Engineer: I have two chains here. The target is a winged helix-turn-helix transcriptional regulator from Mesorhizobium, possibly one domain of it: MNPEKPSIHAPSAELLAAMANEKRLLALMILADGEISVSDLAPRLGLSNSALSQHLGMMRESGLVTRRQERHKAYYSCTDLALKVLELLDWLVERKTLPGRDHHP
The binder is a nanobody, numbered sequentially along the chain shown, and this is its starting sequence, our first template: QVQLVESGGGLVQAGGSLRLSCAASGIDVVLFGMAWYRQDPGKQRALVARILNKRSIYYDDSVKGRFTISRDNAKNTVHLQMNSLKPEDTAVYYCNALDLLTITDYWGQGTQVTVSS

Backbone model:
């Protein structure tokens, strides 16, 4: 007899955890505006290339960014998933900053 | 110290065009949700257009197809191209910058747009 329920895999929680970092959110906002290399993005975030690469690796595993290798440079972009999450965050935060707003598209 | 300075407002005939500009200092506009709001006398400010990034742009239904919001990251500016202007577009227009991390925003002083019939 098997009395237990199946374990719950929480991929949504893993996705949210990958975004729960100031540097990763800032990286996503810059990447959402266009593809950029690790060497160009890292100084804009005040990070070393290796520290940024660790953050990008975590986000890549969660499906938030994609990587394109060109010669000796790695370029990163936001996925559609990351864009939708950023749009949701923007919508939520906007609602909190303007009292009396009745509707949102 | 964050500062947003609007320019480009003025008087224009119906059917005409204006281009509003918002010059930002103390922030990097790519890291903010940038928007234009309008205010009619005695009313709350209303969202006209908002840009988070090149692929995340929102317009109020009354301005779709006539207004275009854009951002120039190199110049740290945001623009509102206002075409096919109507008398009902007459208002004070404000630039707004929203920091999604701290849930705070900043406002410019506003620029008057007046559309004559």
């Amino acid at each position: 007899m098997n009395p237990e329920k199946p374990s719950i895999h929480a991929p949504s929680a893993e996705l949210l955890a990958a975004m729960a970092n100031e540097k990763r959110l800032l990286a996503l906002m810059i990447l959402a505006d266009g593809e950029i290399s690790v060497s160009d993005l890292a100084p804009r975030l005040g990070l070393s290339n290796s520290a940024l690469s660790q953050h990008l690796g975590m986000m890549r595993e969660s499906g938030l960014v994609t990587r394109r290798q060109e010669r000796h440079k790695a370029y990163y972009s936001c996925t559609d998933l990351a864009l939708k999450v950023l749009e949701l965050l923007d919508w939520l935060v906007e609602r909190k900053t303007l009292p009396g707003r009745d509707h949102h598209p | 110290q964050v500062q947003l300075v609007e320019s480009g407002g003025g008087l224009v005939q119906a059917g005409g065009s204006l281009r509003l500009s918002c010059a930002a200092s103390g922030i990097d506009v790519v890291l903010f949700g940038m928007a234009w709001y309008r205010q009619d006398p005695g009313k709350q400010r209303a969202l006209v257009a908002r840009i988070l990034n090149k692929r995340s742009i929102y317009y109020d239904d009354s301005v779709k197809g006539r207004f275009t919001i854009s951002r120039d990251n190199a110049k740290n500016t945001v623009h509102l191209q206002m075409n096919s202007l109507k008398p009902e577009d007459t208002a004070v227009y404000y630039c707004n910058a929203l920091d999604l991390l701290t849930i705070t925003d900043y406002w410019g002083q506003g620029t008057q747009v007046t559309v004559s019939s």
Which part of the target does it face?

Analyst: Two helical stretches, roughly Glu22 to Asp33 and Asp80 to Thr97, and the loop from Leu98 to His103. The surface mixes greasy residues (Leu26, Met29, Ile30, Leu83, Leu86, Leu89, Val93) with acids (Asp33, Asp80, Glu87, Asp90, Glu94). The binder's CDR1 lies over Leu26 and Ile30, CDR2 over Asp33 and Leu83 to Asp90, and CDR3 over both helices. Its Arg50 forms a salt bridge with target Asp90, and its Asp28 forms one with target Arg44. All structures and effects here are computed from models of the interface; no experiment has tested them.

Engineer: The first variant changes CDR2 twice: asparagine 53 to threonine and tyrosine 58 to histidine. What does it give?

Analyst: In the template, Asn53 packs against target Ala32, and Tyr58 has no steady target contact. The pair is predicted to be deleterious. Thr53 still meets Ala32 and His58 still touches nothing steadily, so the contacts do not explain the drop. The template stays.

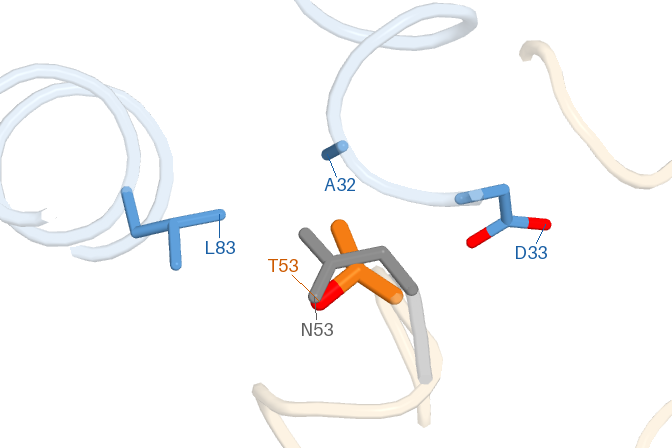
Asparagine 53 to threonine, with the old side chain in gray, the new one in orange and target residues Ala32, Asp33 and Leu83 in blue. Dashes in these pictures mark polar contacts in a single prediction; some don't hold up in repeat predictions, and the text doesn't count them.

Engineer: Next, leucine 31 to phenylalanine in CDR1, with aspartate 99 to asparagine in CDR3?

Analyst: Leu31 packs on target Leu26 and Ile30, while Asp99 only grazes Val93. The predicted effect is positive. Phe31 keeps both contacts and adds Met29 and Leu45; Asn99 stays marginal. A larger aromatic side chain probably suits this greasy patch, though the pair cannot be separated. Both mutations enter the template.

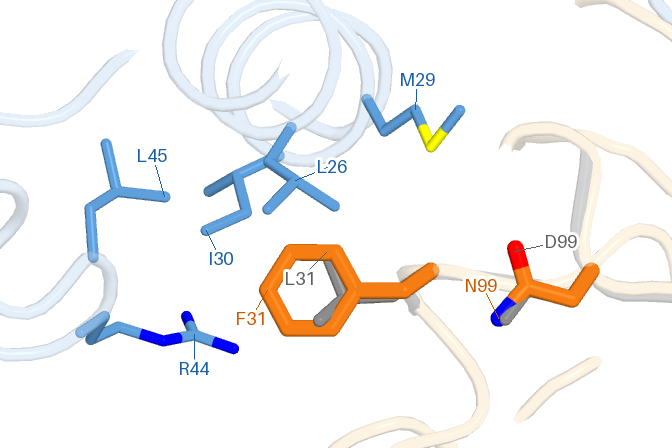
Leucine 31 to phenylalanine and aspartate 99 to asparagine, near target Leu26, Met29, Ile30, Arg44 and Leu45.

Engineer: What about arginine 55 to isoleucine, alone, in CDR2?

Analyst: Arg55 lies against target Leu83. The variant is predicted to bind more weakly. Ile55 still covers Leu83, but neighbouring Ser56 loses its hydrogen bond to target Glu87. The likely cost is the positive charge, which suits an acidic surface. Arg55 remains.

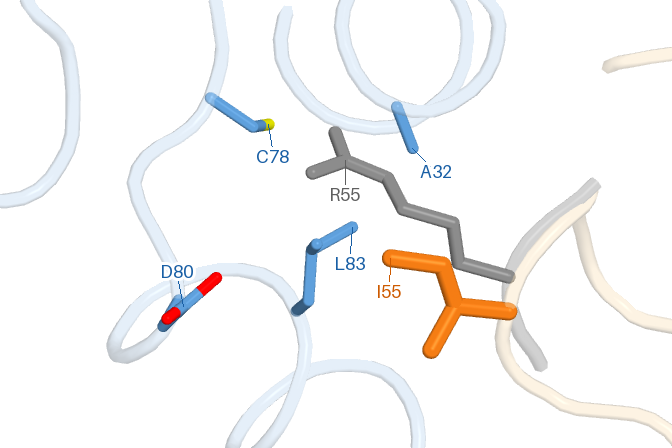
Arginine 55 to isoleucine, near target Ala32, Cys78, Asp80 and Leu83.

Engineer: Then phenylalanine 31 back to leucine, together with asparagine 53 to threonine?

Analyst: Phe31 touches target Leu26, Met29, Ile30 and Leu45, and Asn53 touches Ala32. This variant scores below the template in the predictions. Leu31 keeps only Leu26 and Ile30, while Thr53 holds Ala32. The smaller side chain at 31 may contribute, but Thr53 also sat in the losing first variant, so the blame is shared. The template is unchanged.

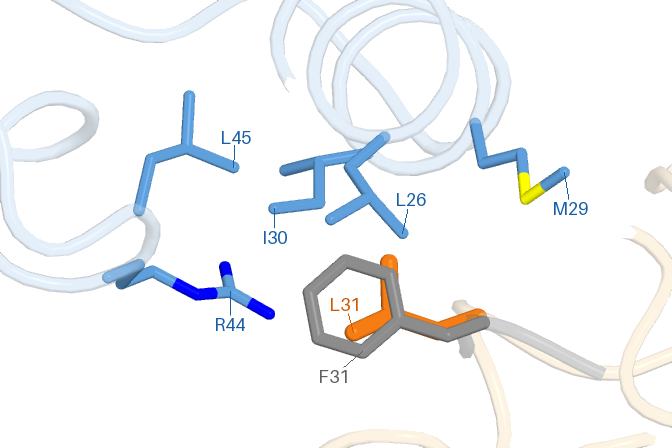
Phenylalanine 31 to leucine, near target Leu26, Met29, Ile30, Arg44 and Leu45.

Engineer: Isoleucine 103 to leucine is a small change in CDR3. Does it matter?

Analyst: Ile103 packs on target Val93 and Lys96. Small as it is, the mutation is predicted to be harmful. Leu103 keeps Val93 but not Lys96, and binder Tyr37 loses its hydrogen bond to target Glu94. Size and polarity barely differ, so side-chain shape is the likeliest cause. Ile103 stays.

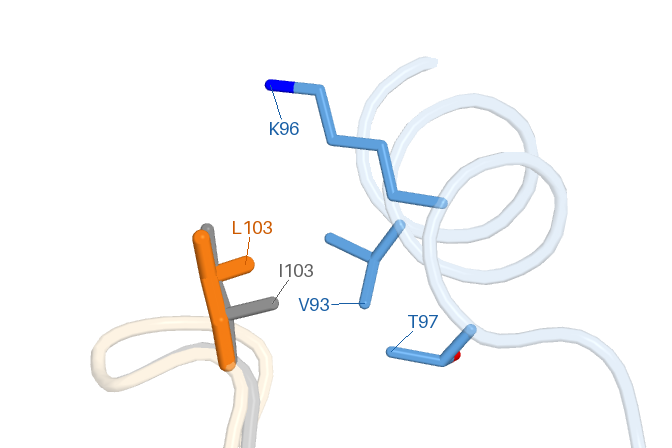
Isoleucine 103 to leucine, near target Val93, Lys96 and Thr97.

Engineer: Now four at once: valine 30 to aspartate in CDR1, arginine 55 to leucine in CDR2, and leucine 98 to phenylalanine and aspartate 105 to serine in CDR3.

Analyst: Val30 packs on target Ile30, Arg55 on Leu83, and Leu98 on Val93, Glu94 and Thr97; Asp105 barely reaches Thr97. The variant is predicted to bind far more weakly. Asp30 does gain a salt bridge with target Arg44, Leu55 keeps Leu83, and Phe98 shifts to Asp90 and Val93. Adding an acid at 30 and removing a base at 55 probably suits this acidic surface poorly, but no single mutation can be blamed. None is kept.

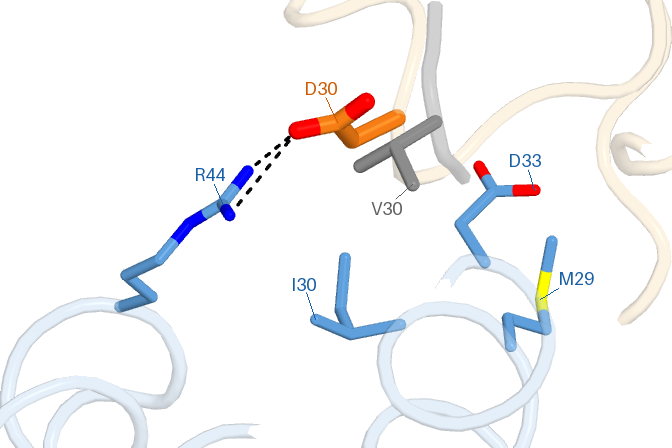
Valine 30 to aspartate, near target Met29, Ile30, Asp33 and Arg44.

Engineer: Valine 30 to phenylalanine, with arginine 50 to lysine in CDR2?

Analyst: Val30 sits on target Ile30; Arg50 pairs with Asp90 and packs on Glu94. The predicted effect is negative. Lys50 forms salt bridges with both acids, so charge at 50 is preserved. Phe30, however, now rests on Asp33 instead of Ile30, perhaps a poor match of greasy ring and charged acid. The template holds.

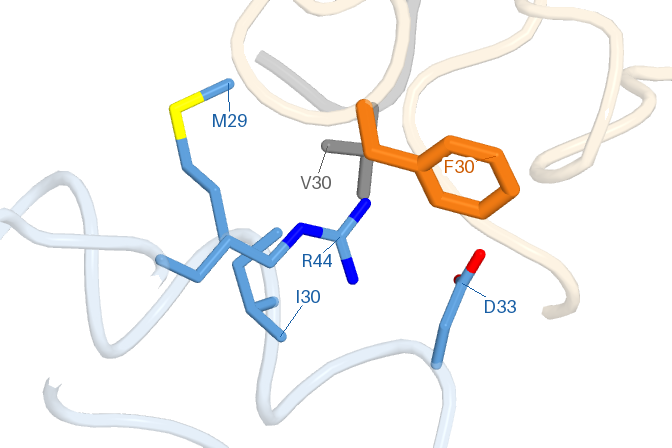
Valine 30 to phenylalanine, near target Met29, Ile30, Asp33 and Arg44.

Engineer: Another set of four: arginine 50 to asparagine, asparagine 53 to tyrosine, arginine 55 to lysine, and isoleucine 103 to leucine.

Analyst: The old residues touch target Asp90 and Glu94 (Arg50), Ala32 (Asn53), Leu83 (Arg55), and Val93 and Lys96 (Ile103). The set is predicted to be strongly deleterious, and the modelled pose shifts. Tyr53 gains Leu86 and a hydrogen bond from its backbone to Asp90, and Leu103 keeps its contacts, but Asn50 and Lys55 hold nothing steadily. Losing the charge pairing at 50 is a plausible cause among several. All four are dropped.

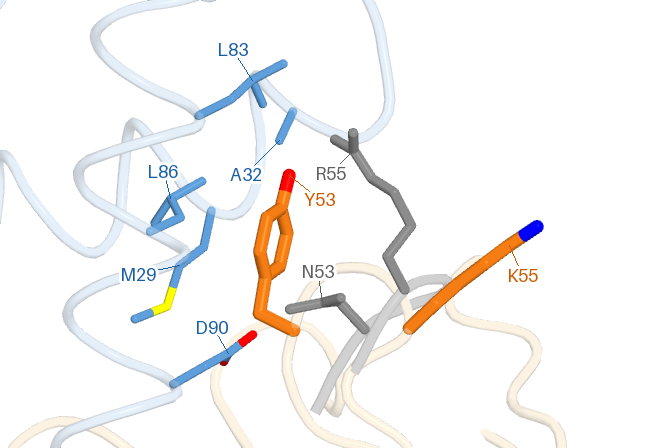
Asparagine 53 to tyrosine and arginine 55 to lysine, with the old binder laid onto the new pose, near target Met29, Ala32, Leu83, Leu86 and Asp90.

Engineer: Glycine 33 to threonine in CDR1, plus leucine 100 to phenylalanine, leucine 101 to isoleucine and aspartate 105 to tyrosine in CDR3?

Analyst: Gly33 barely reaches target Asp90. Leu100 packs on Met29, Leu89 and Asp90, Leu101 on Glu22, Leu26 and Met29, and Asp105 hardly meets Thr97. Together they are predicted to be beneficial. Thr33 hydrogen-bonds to Asp90, Phe100 adds Leu86 and Val93, Ile101 packs on Glu22, Leu25 and Leu26, and Tyr105 covers Thr97 and target Leu98. The wider greasy contact probably helps, though the credit is shared. All four join the template.

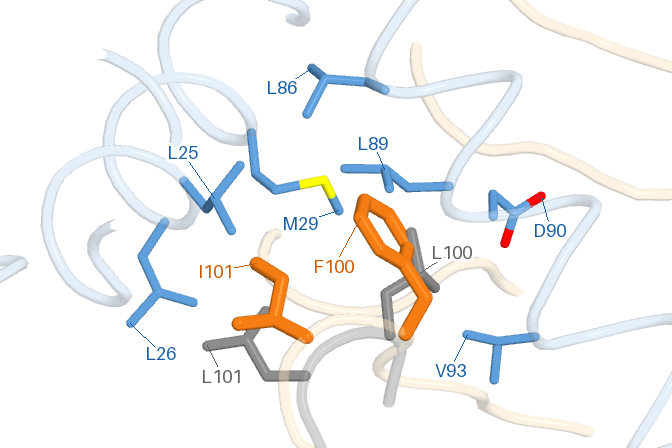
Leucine 100 to phenylalanine and leucine 101 to isoleucine, near target Leu25, Leu26, Met29, Leu86, Leu89, Asp90 and Val93.

Engineer: Four more in CDR3: leucine 98 to asparagine, phenylalanine 100 to tyrosine, isoleucine 101 to glycine, and tyrosine 105 to histidine.

Analyst: Leu98 touches target Val93, Glu94 and Leu98; the other three make the contacts just described. This variant scores far below the template in the predictions. Asn98 keeps only Val93, Tyr100 only Met29 and Leu89, and Gly101 barely touches the target, while His105 gains a hydrogen bond to Thr97. Losing greasy surface is the likely reason, with no way to rank the four. The template stands.

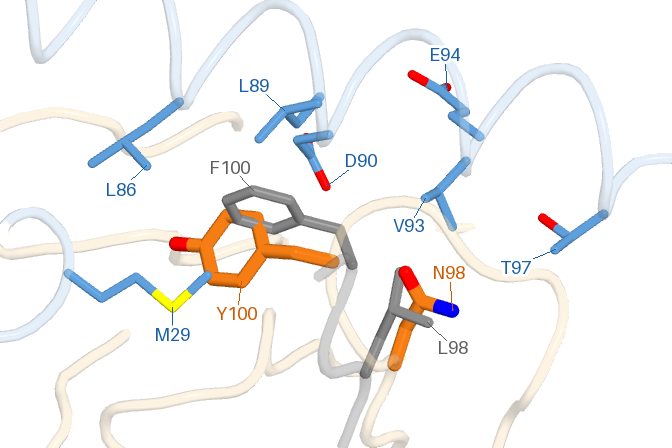
Phenylalanine 100 to tyrosine and leucine 98 to asparagine, near target Met29, Leu86, Leu89, Asp90, Val93, Glu94 and Thr97.

Engineer: Valine 30 to alanine, leucine 52 to isoleucine, serine 56 to alanine, and phenylalanine 100 to methionine?

Analyst: Val30 packs on target Ile30, Leu52 on Met29, Leu86 and Glu87, Ser56 hydrogen-bonds to Glu87, and Phe100 spans five residues from Met29 to Val93. The group is predicted to be harmful. Met100 keeps all five contacts, but Ala30 scarcely touches anything, Ile52 loses Met29 and Leu86, and Ala56 cannot make the side-chain hydrogen bond. Lost contact around CDR1 and CDR2 may explain it. Nothing carries over.

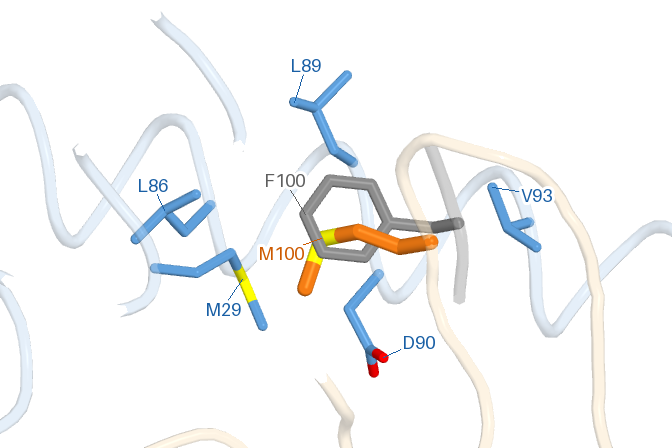
Phenylalanine 100 to methionine, near target Met29, Leu86, Leu89, Asp90 and Val93.

Engineer: Valine 30 to isoleucine with phenylalanine 31 to leucine?

Analyst: Val30 packs on target Ile30, and Phe31 on Leu26, Ile30 and Leu45. The pair is predicted to be neutral. Ile30 adds Asp33, while Leu31 keeps only Ile30; a gain at one position may offset a loss at the other. The template keeps Val30 and Phe31.

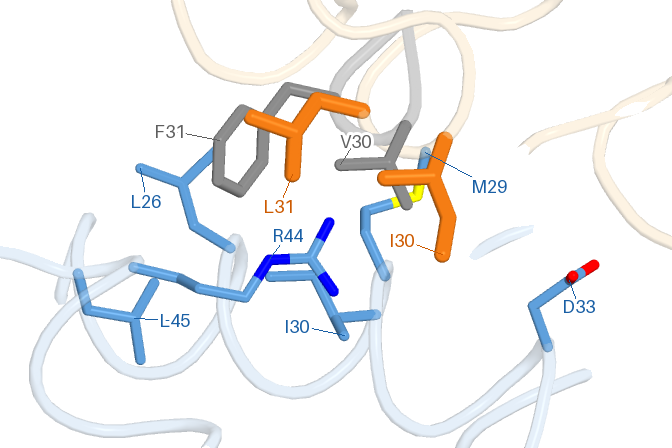
Phenylalanine 31 to leucine and valine 30 to isoleucine, near target Leu26, Met29, Ile30, Asp33, Arg44 and Leu45.

Engineer: Threonine 33 to histidine, arginine 50 to alanine, serine 56 to histidine, and isoleucine 101 to tyrosine?

Analyst: Thr33 and Arg50 both engage target Asp90, Ser56 bonds to Glu87, and Ile101 packs on Glu22, Leu25 and Leu26. The predicted effect is strongly negative. The model settles on no reliable placement, so new contacts cannot be read. Removing the charge at 50 is one candidate cause. The template is untouched.

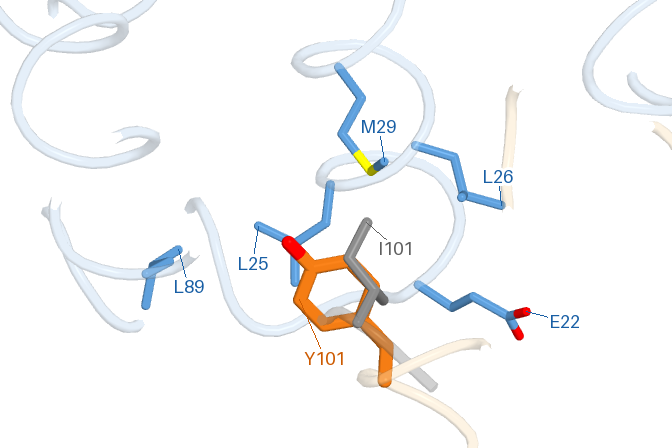
Isoleucine 101 to tyrosine, near target Glu22, Leu25, Leu26, Met29 and Leu89.

Engineer: Valine 29 to leucine, alone, in CDR1?

Analyst: Val29 has no steady target contact. The mutation is predicted to be helpful. Leu29 does not touch the target either. Binder Val30 and Asn73 now pack on target Asp33, yet three contacts from CDR2 disappear, so the contacts do not account for the gain. Leu29 joins the template.

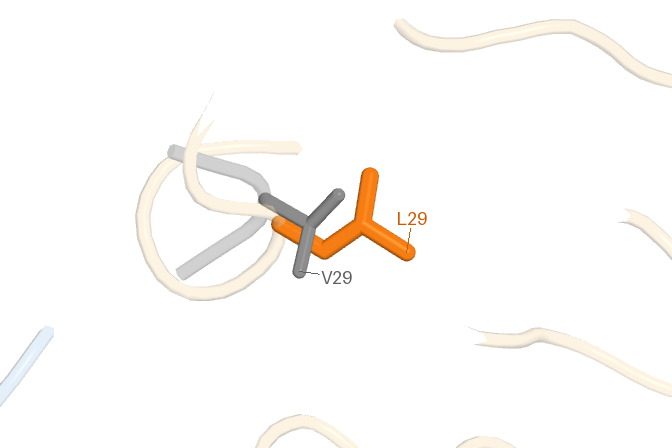
Valine 29 to leucine, with no target residue close enough to be drawn.

Engineer: Phenylalanine 32 to leucine in CDR1, with arginine 50 to serine?

Analyst: Phe32 barely meets target Met29. Arg50 pairs with Asp90 and packs on Glu94, though it also sits near the like-charged Arg101. The variant is predicted to bind much more weakly. Leu32 is as marginal as before, Ser50 has no steady contact, and the pose shifts. The lost charge at 50 is the likelier cause. Both are rejected.

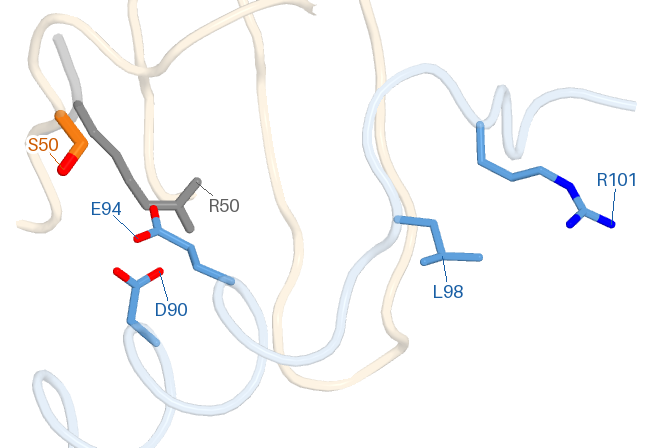
Arginine 50 to serine, near target Asp90, Glu94, Leu98 and Arg101.

Engineer: And arginine 50 to phenylalanine, with isoleucine 101 to phenylalanine?

Analyst: Arg50 has the same contacts as before, and Ile101 packs on target Glu22, Leu25 and Leu26. This too is predicted to be strongly deleterious. Phe50 moves onto target Arg95, and Phe101 keeps only Leu25. A neutral ring cannot replace the salt bridge to Asp90, which probably matters here. The template remains.

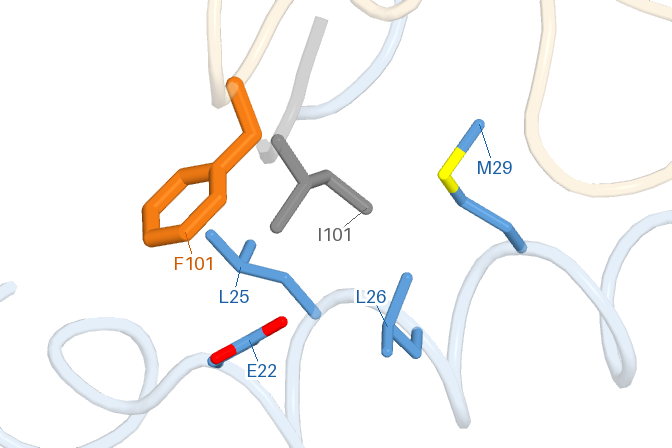
Isoleucine 101 to phenylalanine, near target Glu22, Leu25, Leu26 and Met29.

Engineer: Which sequence stands at the end?

Analyst: The template with Leu29, Phe31, Thr33, Asn99, Phe100, Ile101 and Tyr105, which is predicted to bind far more tightly than the start: QVQLVESGGGLVQAGGSLRLSCAASGIDLVFFTMAWYRQDPGKQRALVARILNKRSIYYDDSVKGRFTISRDNAKNTVHLQMNSLKPEDTAVYYCNALNFITITYYWGQGTQVTVSS

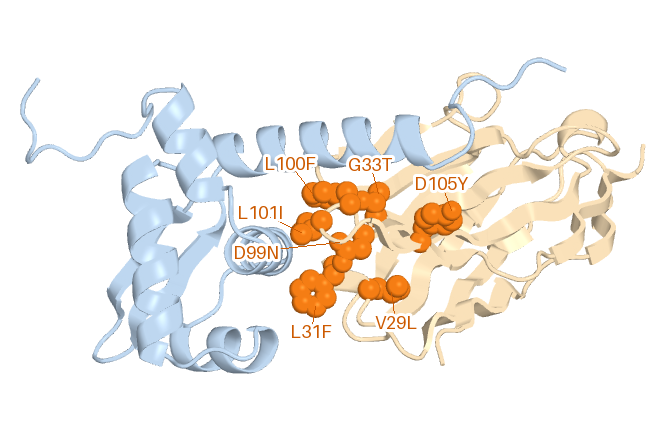
The whole final complex, with the target in pale blue, the binder in pale orange and the side chains that differ from the start as orange spheres.

Engineer: So what does this target want from a binder?

Analyst: The predictions favor a positive charge at 50, facing target Asp90 and Glu94. Every variant that removes it falls far below, and the lysine variant falls less, though each carries other mutations. They also favor arginine at 55, where isoleucine alone does harm. In CDR3, they favor greasy side chains against the two helices: leucine at 98, phenylalanine at 100, isoleucine at 101 and isoleucine at 103. Only 103 is tested alone; the rest is inferred from groups. In CDR1, a compact greasy residue suits 30, while phenylalanine at 31 looks useful but not essential, since leucine there is neutral alongside isoleucine 30. Threonine 33 and tyrosine 105 arrive in a winning group, so their own worth is unproven. Leucine 29 helps by itself, for reasons the contacts do not show. What to avoid is losing the charge at 50 or 55, or putting polar or very small residues where CDR3 meets the greasy helices.